A walk through one nanobody design series against nuclear transport factor 2

The target is nuclear transport factor 2 from Acytosteliaceae, a family of social amoebae; the sequence shown may be only one domain of the protein. In well-studied organisms, this small protein helps carry the GTPase Ran into the nucleus. The binder is a nanobody, a single antibody domain whose three variable loops (CDR1, CDR2 and CDR3) usually do most of the binding. Residues in both chains are numbered sequentially along the sequences shown, not by an antibody scheme.

Target sequence: MSADQISRQFLEHYYNTFDADRKALAPLYTPQSVLTWEGKAIQGKDNIINHVSSLPFQNVKRRLNTLDYQPTSNGLMIMATGDLSIDGGNPMKFTHIFHLVNNAGAFNLMNEFLRLNLE

Starting nanobody: QVQLQESGGGLVQAGGSLRLSCAASGNLGGIRLRGWYRQAPGKEREFVAGISRRRTEYADSVKGRFTISRDNAKNTVYLQMNSLKPEDTAVYYCAALDVGLAKWYWGQGTQVTVSS

Predicted structure:
């Protein structure tokens, strides 16, 4: 499977899972994983899942505009950009970055950034 | 816990001006986007204007007539509405997005009525 195919399938899985049940993202993370959410680093699977599952919004709508990826020595870096609407608000530009690491044939999400581009 | 309080609505003749104010209080540490929405009778709430740290954004229908601004010392956002049209008649809501919580806060709304 190409880096392009892996990246697209990962994003589809990630966002479909996020939208259906955010707690179901847990298998992607490890105790060493870090999510930086709007500039605040959240370390560890349990803390990351607690953070994303406690977000109060009911509805998120996304349009992915660009997708970039780079293979790494044991994984894949993915950068997605697009538009994001929270609970019917105006669309806002976002950047979402993922670092996947291969662990015995499965990918773990080791590093992740989400930023609304409001600056 | 963010509270938003609008003021400045009222009745004005077409071609006139109004300035809306929105004072914010509470824990504002995660607020990175403030703005204005409006809802006319029988219509869905629509975006009017938004302000972040370095950017403003406007709906096409108000560009060139409305200006959003802020006074950070007062935690207040303004909407200067010039060249008002009957089509601008609506309840105007101020809004704030806490980006850490991904949560919108809303004011109670202020009526703007533009007569011909």
């Amino acid at each position: 499977m190409s880096a392009d195919q892996i990246s697209r399938q990962f994003l589809e899985h990630y966002y479909n899972t996020f939208d259906a049940d955010r707690k179901a993202l847990a298998p992607l993370y490890t105790p060493q994983s870090v999510l930086t959410w709007e500039g605040k680093a959240i370390q560890g699977k349990d803390n990351i899942i607690n953070h994303v599952s406690s977000l109060p919004f009911q509805n998120v709508k996304r349009r992915l505009n660009t997708l970039d990826y780079q293979p790494t020595s044991n994984g894949l870096m993915i950068m997605a950009t697009g538009d994001l609407s929270i609970d019917g608000g105006n669309p806002m530009k976002f950047t979402h970055i993922f670092h996947l690491v291969n662990n015995a044939g499965a990918f773990n999400l080791m590093n992740e950034f989400l930023r609304l581009n409001l600056e | 816990q963010v509270q938003l309080q609008e003021s400045g609505g009222g009745l004005v003749q077409a071609g006139g001006s109004l300035r809306l104010s929105c004072a914010a209080s509470g824990n504002l540490g995660g607020i990175r986007l403030r703005g204005w929405y409006r809802q006319a009778p029988g219509k869905e709430r629509e975006f009017v204007a938004g302000i972040s740290r370095r950017r403003t954004e406007y709906a096409d229908s108000v560009k060139g007539r409305f200006t959003i601004s802020r006074d950070n010392a007062k935690n207040t956002v303004y909407l200067q509405m010039n060249s008002l049209k009957p089509e601008d008649t609506a309840v105007y809501y101020c809004a704030a997005l806490d980006v850490g919580l991904a949560k919108w806060y809303w004011g109670q709304g202020t009526q703007v009525t533009v007569s011909s």

The site on the target is mostly strands and the loops beside them. W37, I86, M92 and L116 lie on strands and L55, P56, F57 and L118 in loops, and together they give it an oily character. Polar and charged groups surround them: K40 on a strand, and E38, N90, N117 and E119 in loops. E119 is the last residue of the chain shown. In the starting model, CDR3 of the nanobody lies along W37, F57 and I86, while CDR2 reaches the tail of the target around L118 and E119.

Every structure here is a model, and each verdict on binding is also computed, taken from how a structure prediction model judged the interface; nothing was measured. Each round tested one or two edits on the incumbent, the best design so far.

1. The first edit was S52F, in CDR2. In the incumbent, the side chain of S52 hydrogen-bonded to the backbone of the target's L118 and packed against that residue. The variant ranked worse, so S52 stayed. F52 still packed on L118 but had lost the hydrogen bond. A likely reason is size: a large aromatic ring may crowd a spot that serine fills comfortably.

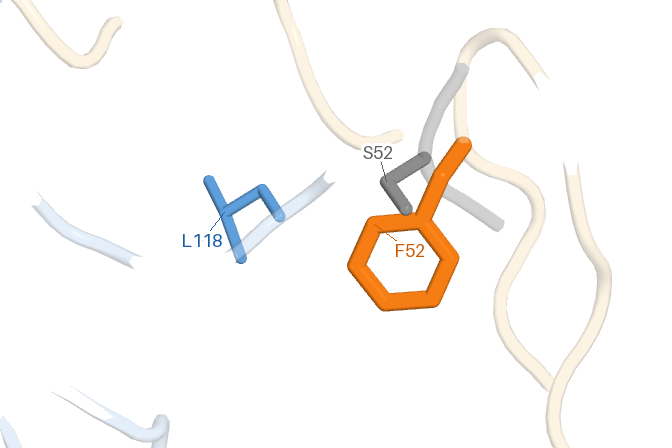
S52F, with the old side chain in gray, the new one in orange and the target's L118 in blue. Each close-up shows one of several predicted models, with close polar atoms joined by dashes; the text follows the consensus of the predictions, so the two can differ.

2. Next came G100M, in CDR3. G100 has no side chain, and its one listed contact was a hydrogen bond from its backbone to the target's W37. Computed binding went up by a large margin, and M100 joined the incumbent. The backbone bond remained, and the new side chain packed on W37 and K40. Methionine probably helped by adding oily surface where glycine had offered none.

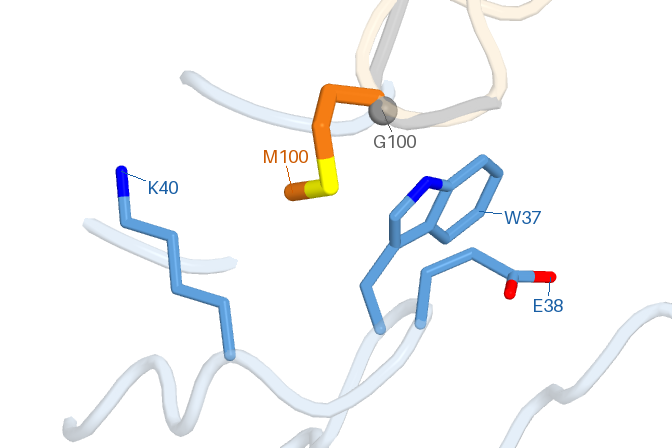
G100M, beside the target's W37, E38 and K40.

3. R32L changed CDR1. R32 made only light contact with the target's L118, though the acidic E38 and E119 lie in the same area. The modelled interface deteriorated badly, and R32 was kept. L32 actually packed more firmly on L118, so the contacts alone do not explain the loss. The missing positive charge near two acidic residues may.

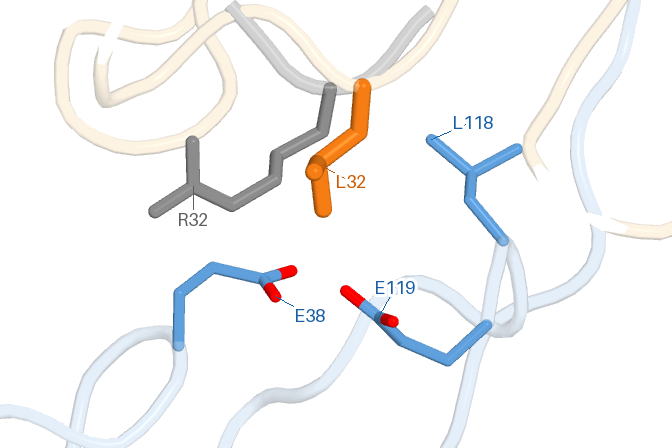
R32L, near the target's E38, L118 and E119.

4. This round paired G29F in CDR1 with M100A in CDR3. G29 had no steady contact with the target, while M100 packed on W37 and K40 and held its backbone bond to W37. The pair scored below the incumbent and was dropped. F29 found no steady contact either. A100 kept the backbone bond but not the packing, and R55 in CDR2 lost its hydrogen bond to the backbone of N117. Alanine's smaller side chain may account for part of the drop, though the two edits were not separated.

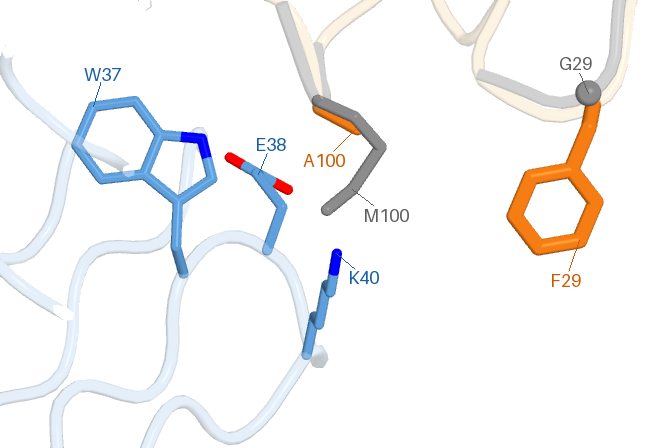
G29F and M100A, with the target's W37, E38 and K40.

5. R55I in CDR2 was combined with V99N in CDR3. The side chain of R55 hydrogen-bonded to the backbone of N117 and E119 and packed on E119. V99 packed on E38 and L116, and its backbone bonded to W37. The predicted effect was strongly negative, and neither edit was carried forward. The model did not settle on a reliable placement, so there are no new contacts to interpret. Both edits removed something plausible, a positive charge near E119 and an oily side chain near L116, but their shares cannot be told apart.

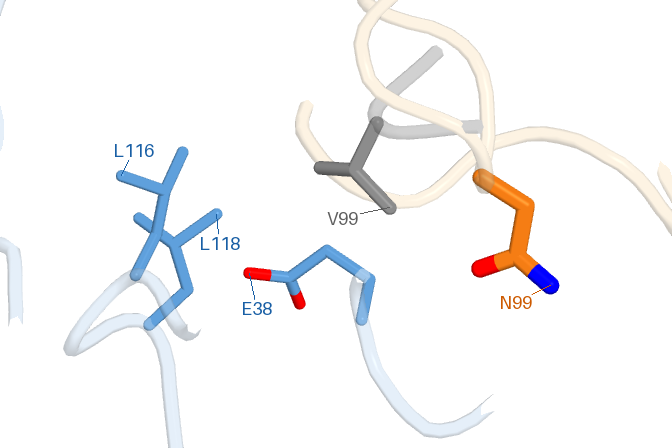
V99N, near the target's E38, L116 and L118.

6. V99I then tested the CDR3 position alone. V99 still packed on E38 and L116, with its backbone bonded to W37. The variant ranked far worse, and valine stayed. Once again the predicted placement was too uncertain to read contacts from. Isoleucine is just as oily as valine but slightly larger, so the space here may be tight.

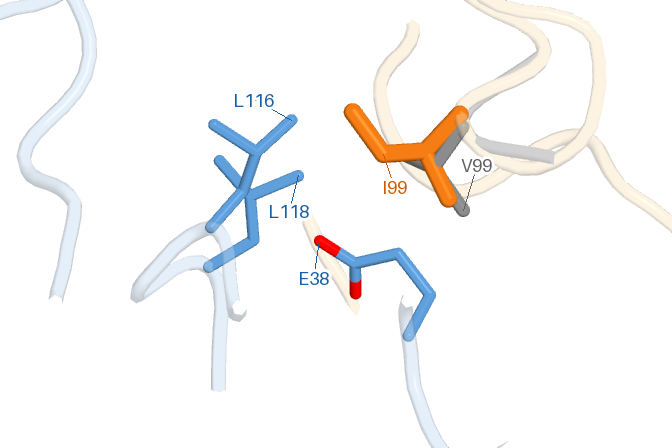
V99I, laid onto the earlier design's pose, with the target's E38, L116 and L118.

7. Two CDR3 edits came together here, V99T and A102L. V99 made the contacts just described, and A102 packed only on F57. The pair scored above the incumbent, and both edits were kept. T99 preserved the valine's contacts and added a hydrogen bond to E38, while L102 packed on W37, F57 and I86. R32 also formed a salt bridge with E38 and bonded to the backbone of L116, despite lying close to the target's like-charged R115. The larger leucine probably suits its oily surroundings, but the round does not show which edit mattered more.

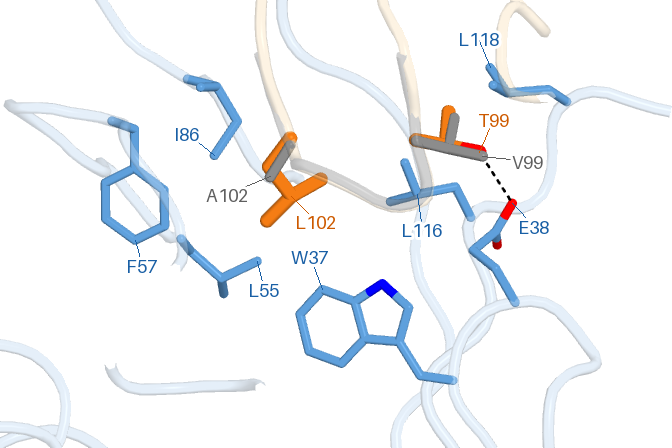
V99T and A102L, with the target's W37, E38, L55, F57, I86, L116 and L118.

8. S52D in CDR2 was tried with L102R in CDR3. S52 bonded to the backbone of L118 and packed on it; L102 packed on W37, F57 and I86. Computed binding went down sharply, and the incumbent was unchanged. No dependable pose emerged for the variant. Charge fits poorly among the oily residues around L102, which is one plausible reason, but the aspartate may have contributed too.

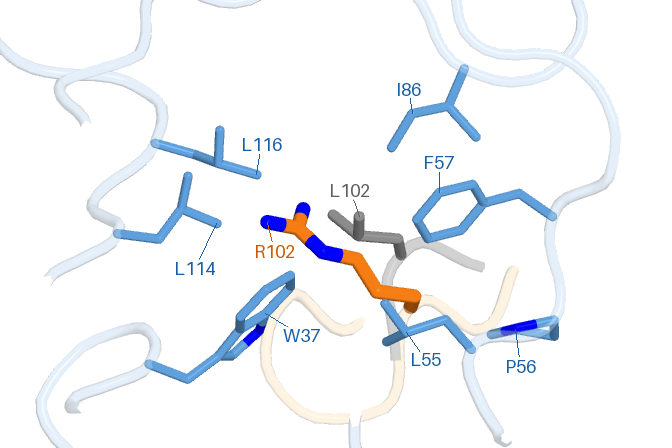
L102R, near the target's W37, L55, P56, F57, I86, L114 and L116.

9. L102P changed only that CDR3 position, where leucine packed on W37, F57 and I86. The modelled interface was far poorer, so L102 stayed. P102 still reached F57 and I86 but not W37. Nearby, M100 lost its packing on W37 and K103 its packing on P56, while L101 gained contact with P56. Proline is smaller and stiffer than leucine, which may have disturbed the fit of the loop.

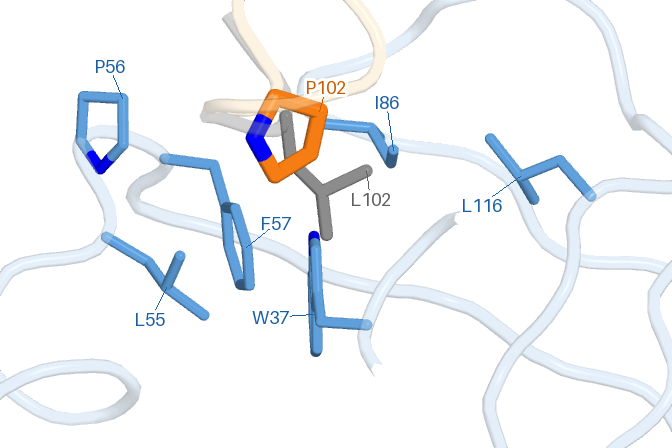
L102P, with the target's W37, L55, P56, F57, I86 and L116.

10. R32K in CDR1 was joined to T99V in CDR3. R32 formed salt bridges with E38 and E119, packed on E38 and L118, and bonded to the backbone of L116. T99 bonded to E38 through its side chain and to W37 through its backbone, and packed on E38 and L116. The result was roughly level with the incumbent, which was retained. K32 only grazed L118, and V99 kept everything except the bond to E38; L33 also packed on L118. With so many contacts gone, the tie is not explained by the contact list, although lysine does preserve the positive charge.

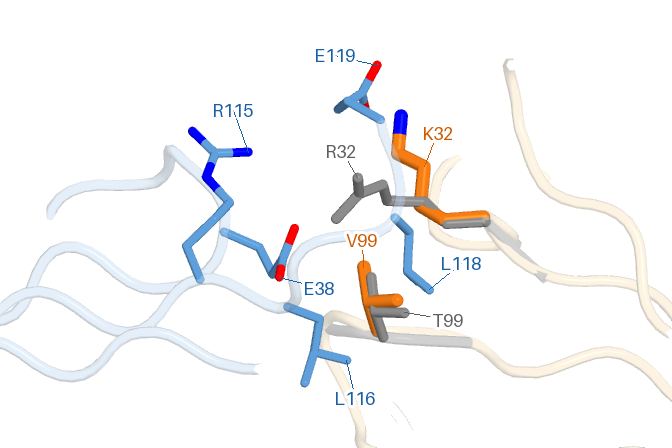
R32K and T99V, near the target's E38, R115, L116, L118 and E119.

11. S52W put the largest natural side chain into CDR2, where S52 bonded to the backbone of L118 and packed on it. The variant ranked far worse, and S52 remained. W52 kept both kinds of contact with L118, and Y37 gained a bond to N90. Elsewhere, R55 lost its bond and packing at E119, and E57 lost its bond to N90. The bulk of tryptophan may have pushed neighbouring contacts aside.

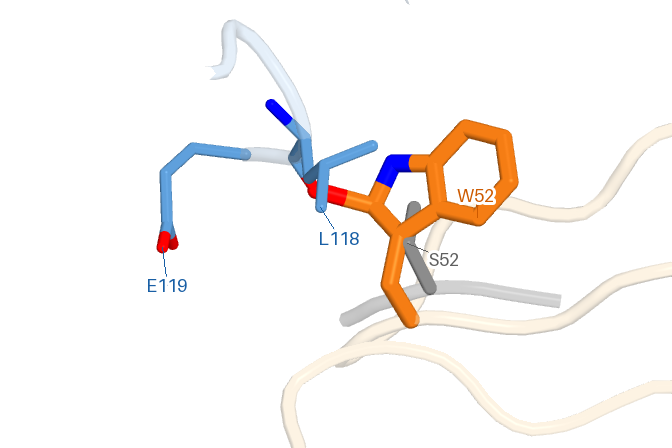
S52W, with the target's L118 and E119.

12. T99I and M100L, neighbours in CDR3, were tested together. T99 held E38, L116 and W37 as before, and M100 packed on W37 and K40 with a backbone bond to W37. The predicted effect was heavily negative, and both edits were discarded. I99 lost the bond to E38, L100 kept only its backbone bond, and R32 lost its salt bridge with E38 and its bond at L116. L33 gained contact with L118. Isoleucine's extra size at 99 is a reasonable suspect, but the leucine may share the blame.

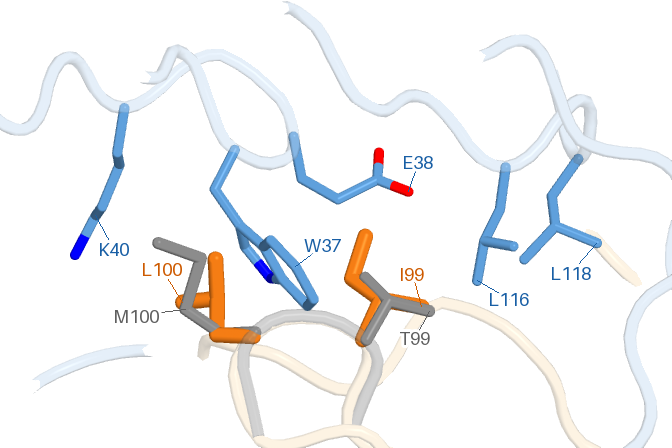
T99I and M100L, near the target's W37, E38, K40, L116 and L118.

13. Two adjacent CDR2 edits followed, S52Y and R53L. S52 bonded to the backbone of L118 and packed on it, while R53 packed on E119 and formed a salt bridge with it. The double variant scored below the incumbent and was not adopted. Y52 still packed on L118 but without the bond, and L53 touched E119 without the salt bridge. L33 also lost M92, and E57 its bond to N90. Leucine cannot replace arginine's charge beside E119, though the bulky tyrosine could equally be at fault.

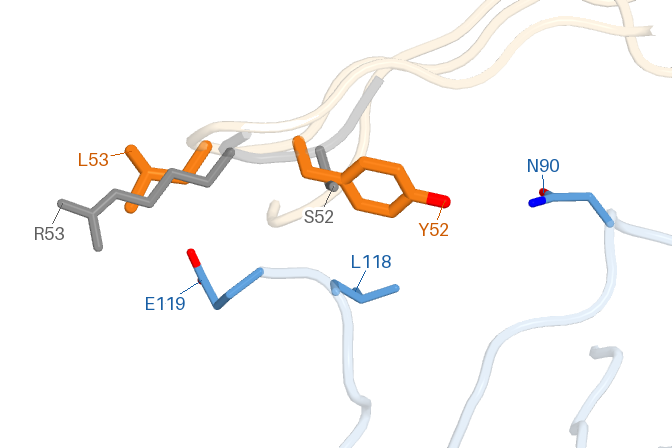
S52Y and R53L, with the target's N90, L118 and E119.

14. S52E in CDR2 came with L102S in CDR3. S52 held L118 as before, and L102 packed on W37, F57 and I86. Computed binding fell a long way, and neither edit was kept. The model offered no trustworthy arrangement to inspect. Serine is small and polar where leucine had covered oily residues, which may be part of the cause; the glutamate's share is unknown.

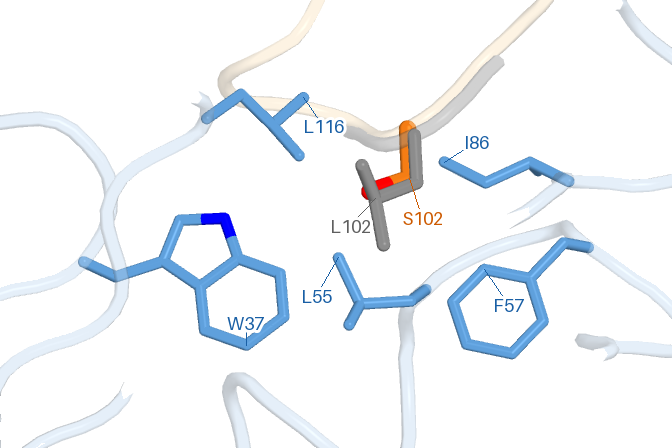
L102S, near the target's W37, L55, F57, I86 and L116.

15. T99N and L101A both fell in CDR3. T99 bonded to E38 and, through its backbone, to W37, and packed on E38 and L116; L101 lightly touched L55 and P56. The modelled interface deteriorated greatly, and the incumbent stood. N99 kept its contacts with E38 and L116 but lost the backbone bond to W37. A101 touched the same residues as lightly as before, while R32 lost its salt bridge with E38 and its contacts at L116 and L118. Asparagine's more polar side chain may suit this position less well, though the edits were not tested apart.

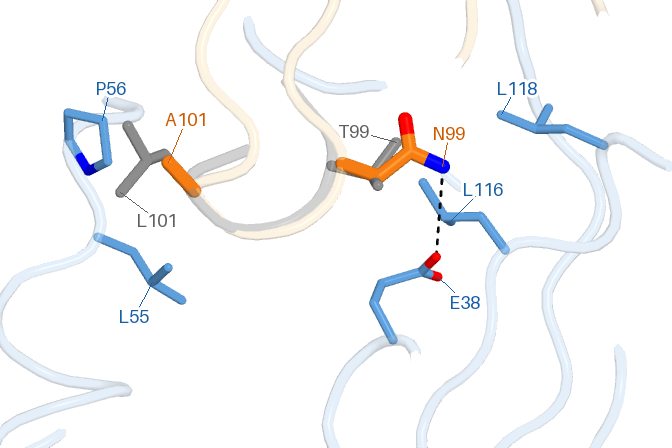
T99N and L101A, with the target's E38, L55, P56, L116 and L118.

16. R32H in CDR1 was paired with W104N in CDR3. R32 had its salt bridges with E38 and E119, and W104 packed on I86 and G89 while its side chain bonded to the backbone of I86. The pair ranked far worse and was set aside. H32 barely reached L118, and N104 kept its bond to I86 but none of the packing. L33 gained L118, and L101 gained P56. The smaller asparagine covers less surface and histidine is usually less charged than arginine, so either edit could have hurt.

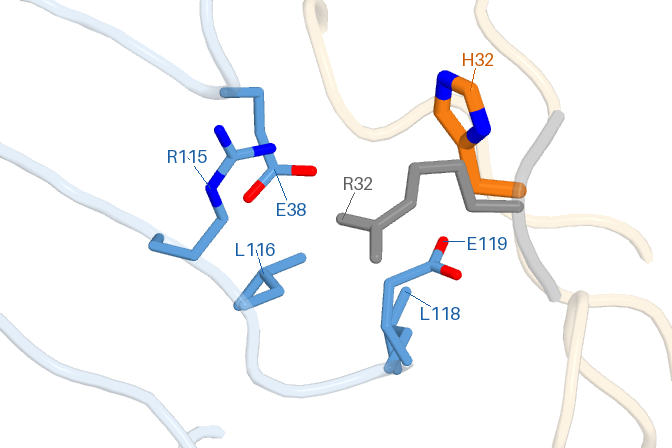
R32H, near the target's E38, R115, L116, L118 and E119.

17. S52A in CDR2 was combined with L97F in CDR3. S52 bonded to the backbone of L118 and packed on it, and L97 packed on M92. The predicted effect was positive, and both edits entered the incumbent. A52 still packed on L118 without the hydrogen bond, F97 packed on I86 as well as M92, and L33 gained contact with L118. The larger aromatic ring probably helped by covering more oily surface, but the gain belongs to the pair.

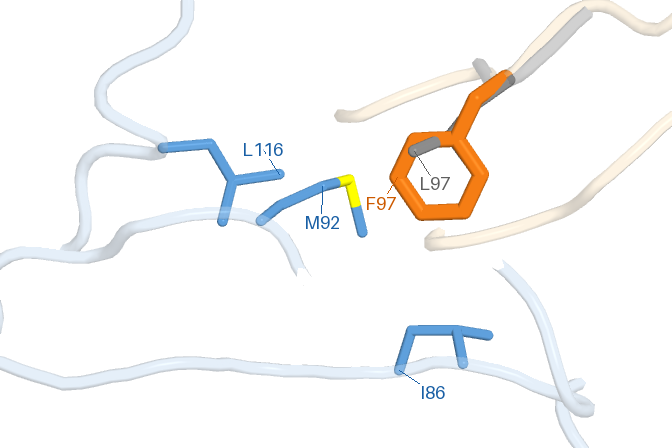
L97F, with the target's I86, M92 and L116.

That variant was the best design overall, and its computed binding ranked far above the start. It carries S52A, L97F, V99T, G100M and A102L.

Final nanobody: QVQLQESGGGLVQAGGSLRLSCAASGNLGGIRLRGWYRQAPGKEREFVAGIARRRTEYADSVKGRFTISRDNAKNTVYLQMNSLKPEDTAVYYCAAFDTMLLKWYWGQGTQVTVSS

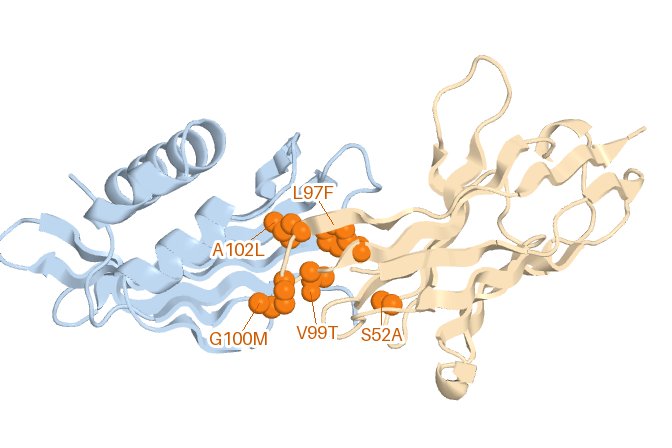
The whole final complex, with the target in pale blue, the binder in pale orange and the side chains that differ from the start as orange spheres.

What the predictions favor for this target is a CDR3 that covers its oily strands and loops. Position 100 is the clearest case: methionine far outranked glycine when tested alone, and the alanine and leucine variants both fell short, though each came with a second edit. Position 102 favors leucine, facing W37, F57 and I86. Proline there was costly by itself, and arginine and serine failed in combinations. At 97, phenylalanine is promising against I86 and M92, but its benefit was never separated from that of S52A.

Position 99 favors a compact side chain. Valine and threonine both appear acceptable, isoleucine was harmful on its own, and asparagine did poorly in two pairs. W104 is worth keeping for its contacts with I86 and G89, although its only replacement was tested alongside R32H.

In CDR2, position 52 favors something small. Phenylalanine and tryptophan each hurt alone, and alanine was accepted alongside L97F, so the serine's hydrogen bond seems dispensable. Acidic residues there appeared only in failed pairs. Near E38 and E119, positive charge looks useful: replacing R32 with leucine was costly, while lysine was tolerated alongside T99V. The final model lists no steady contact for R32, however, so its role remains uncertain. R53 and R55 still lie against E119, and the variants that replaced them with oily residues lost ground, always with another edit present.

The things to avoid, then, are bulk at 52, isoleucine at 99, and polar or charged side chains at 102. All of this describes what a model prefers, and only experiment could show whether any of these designs binds.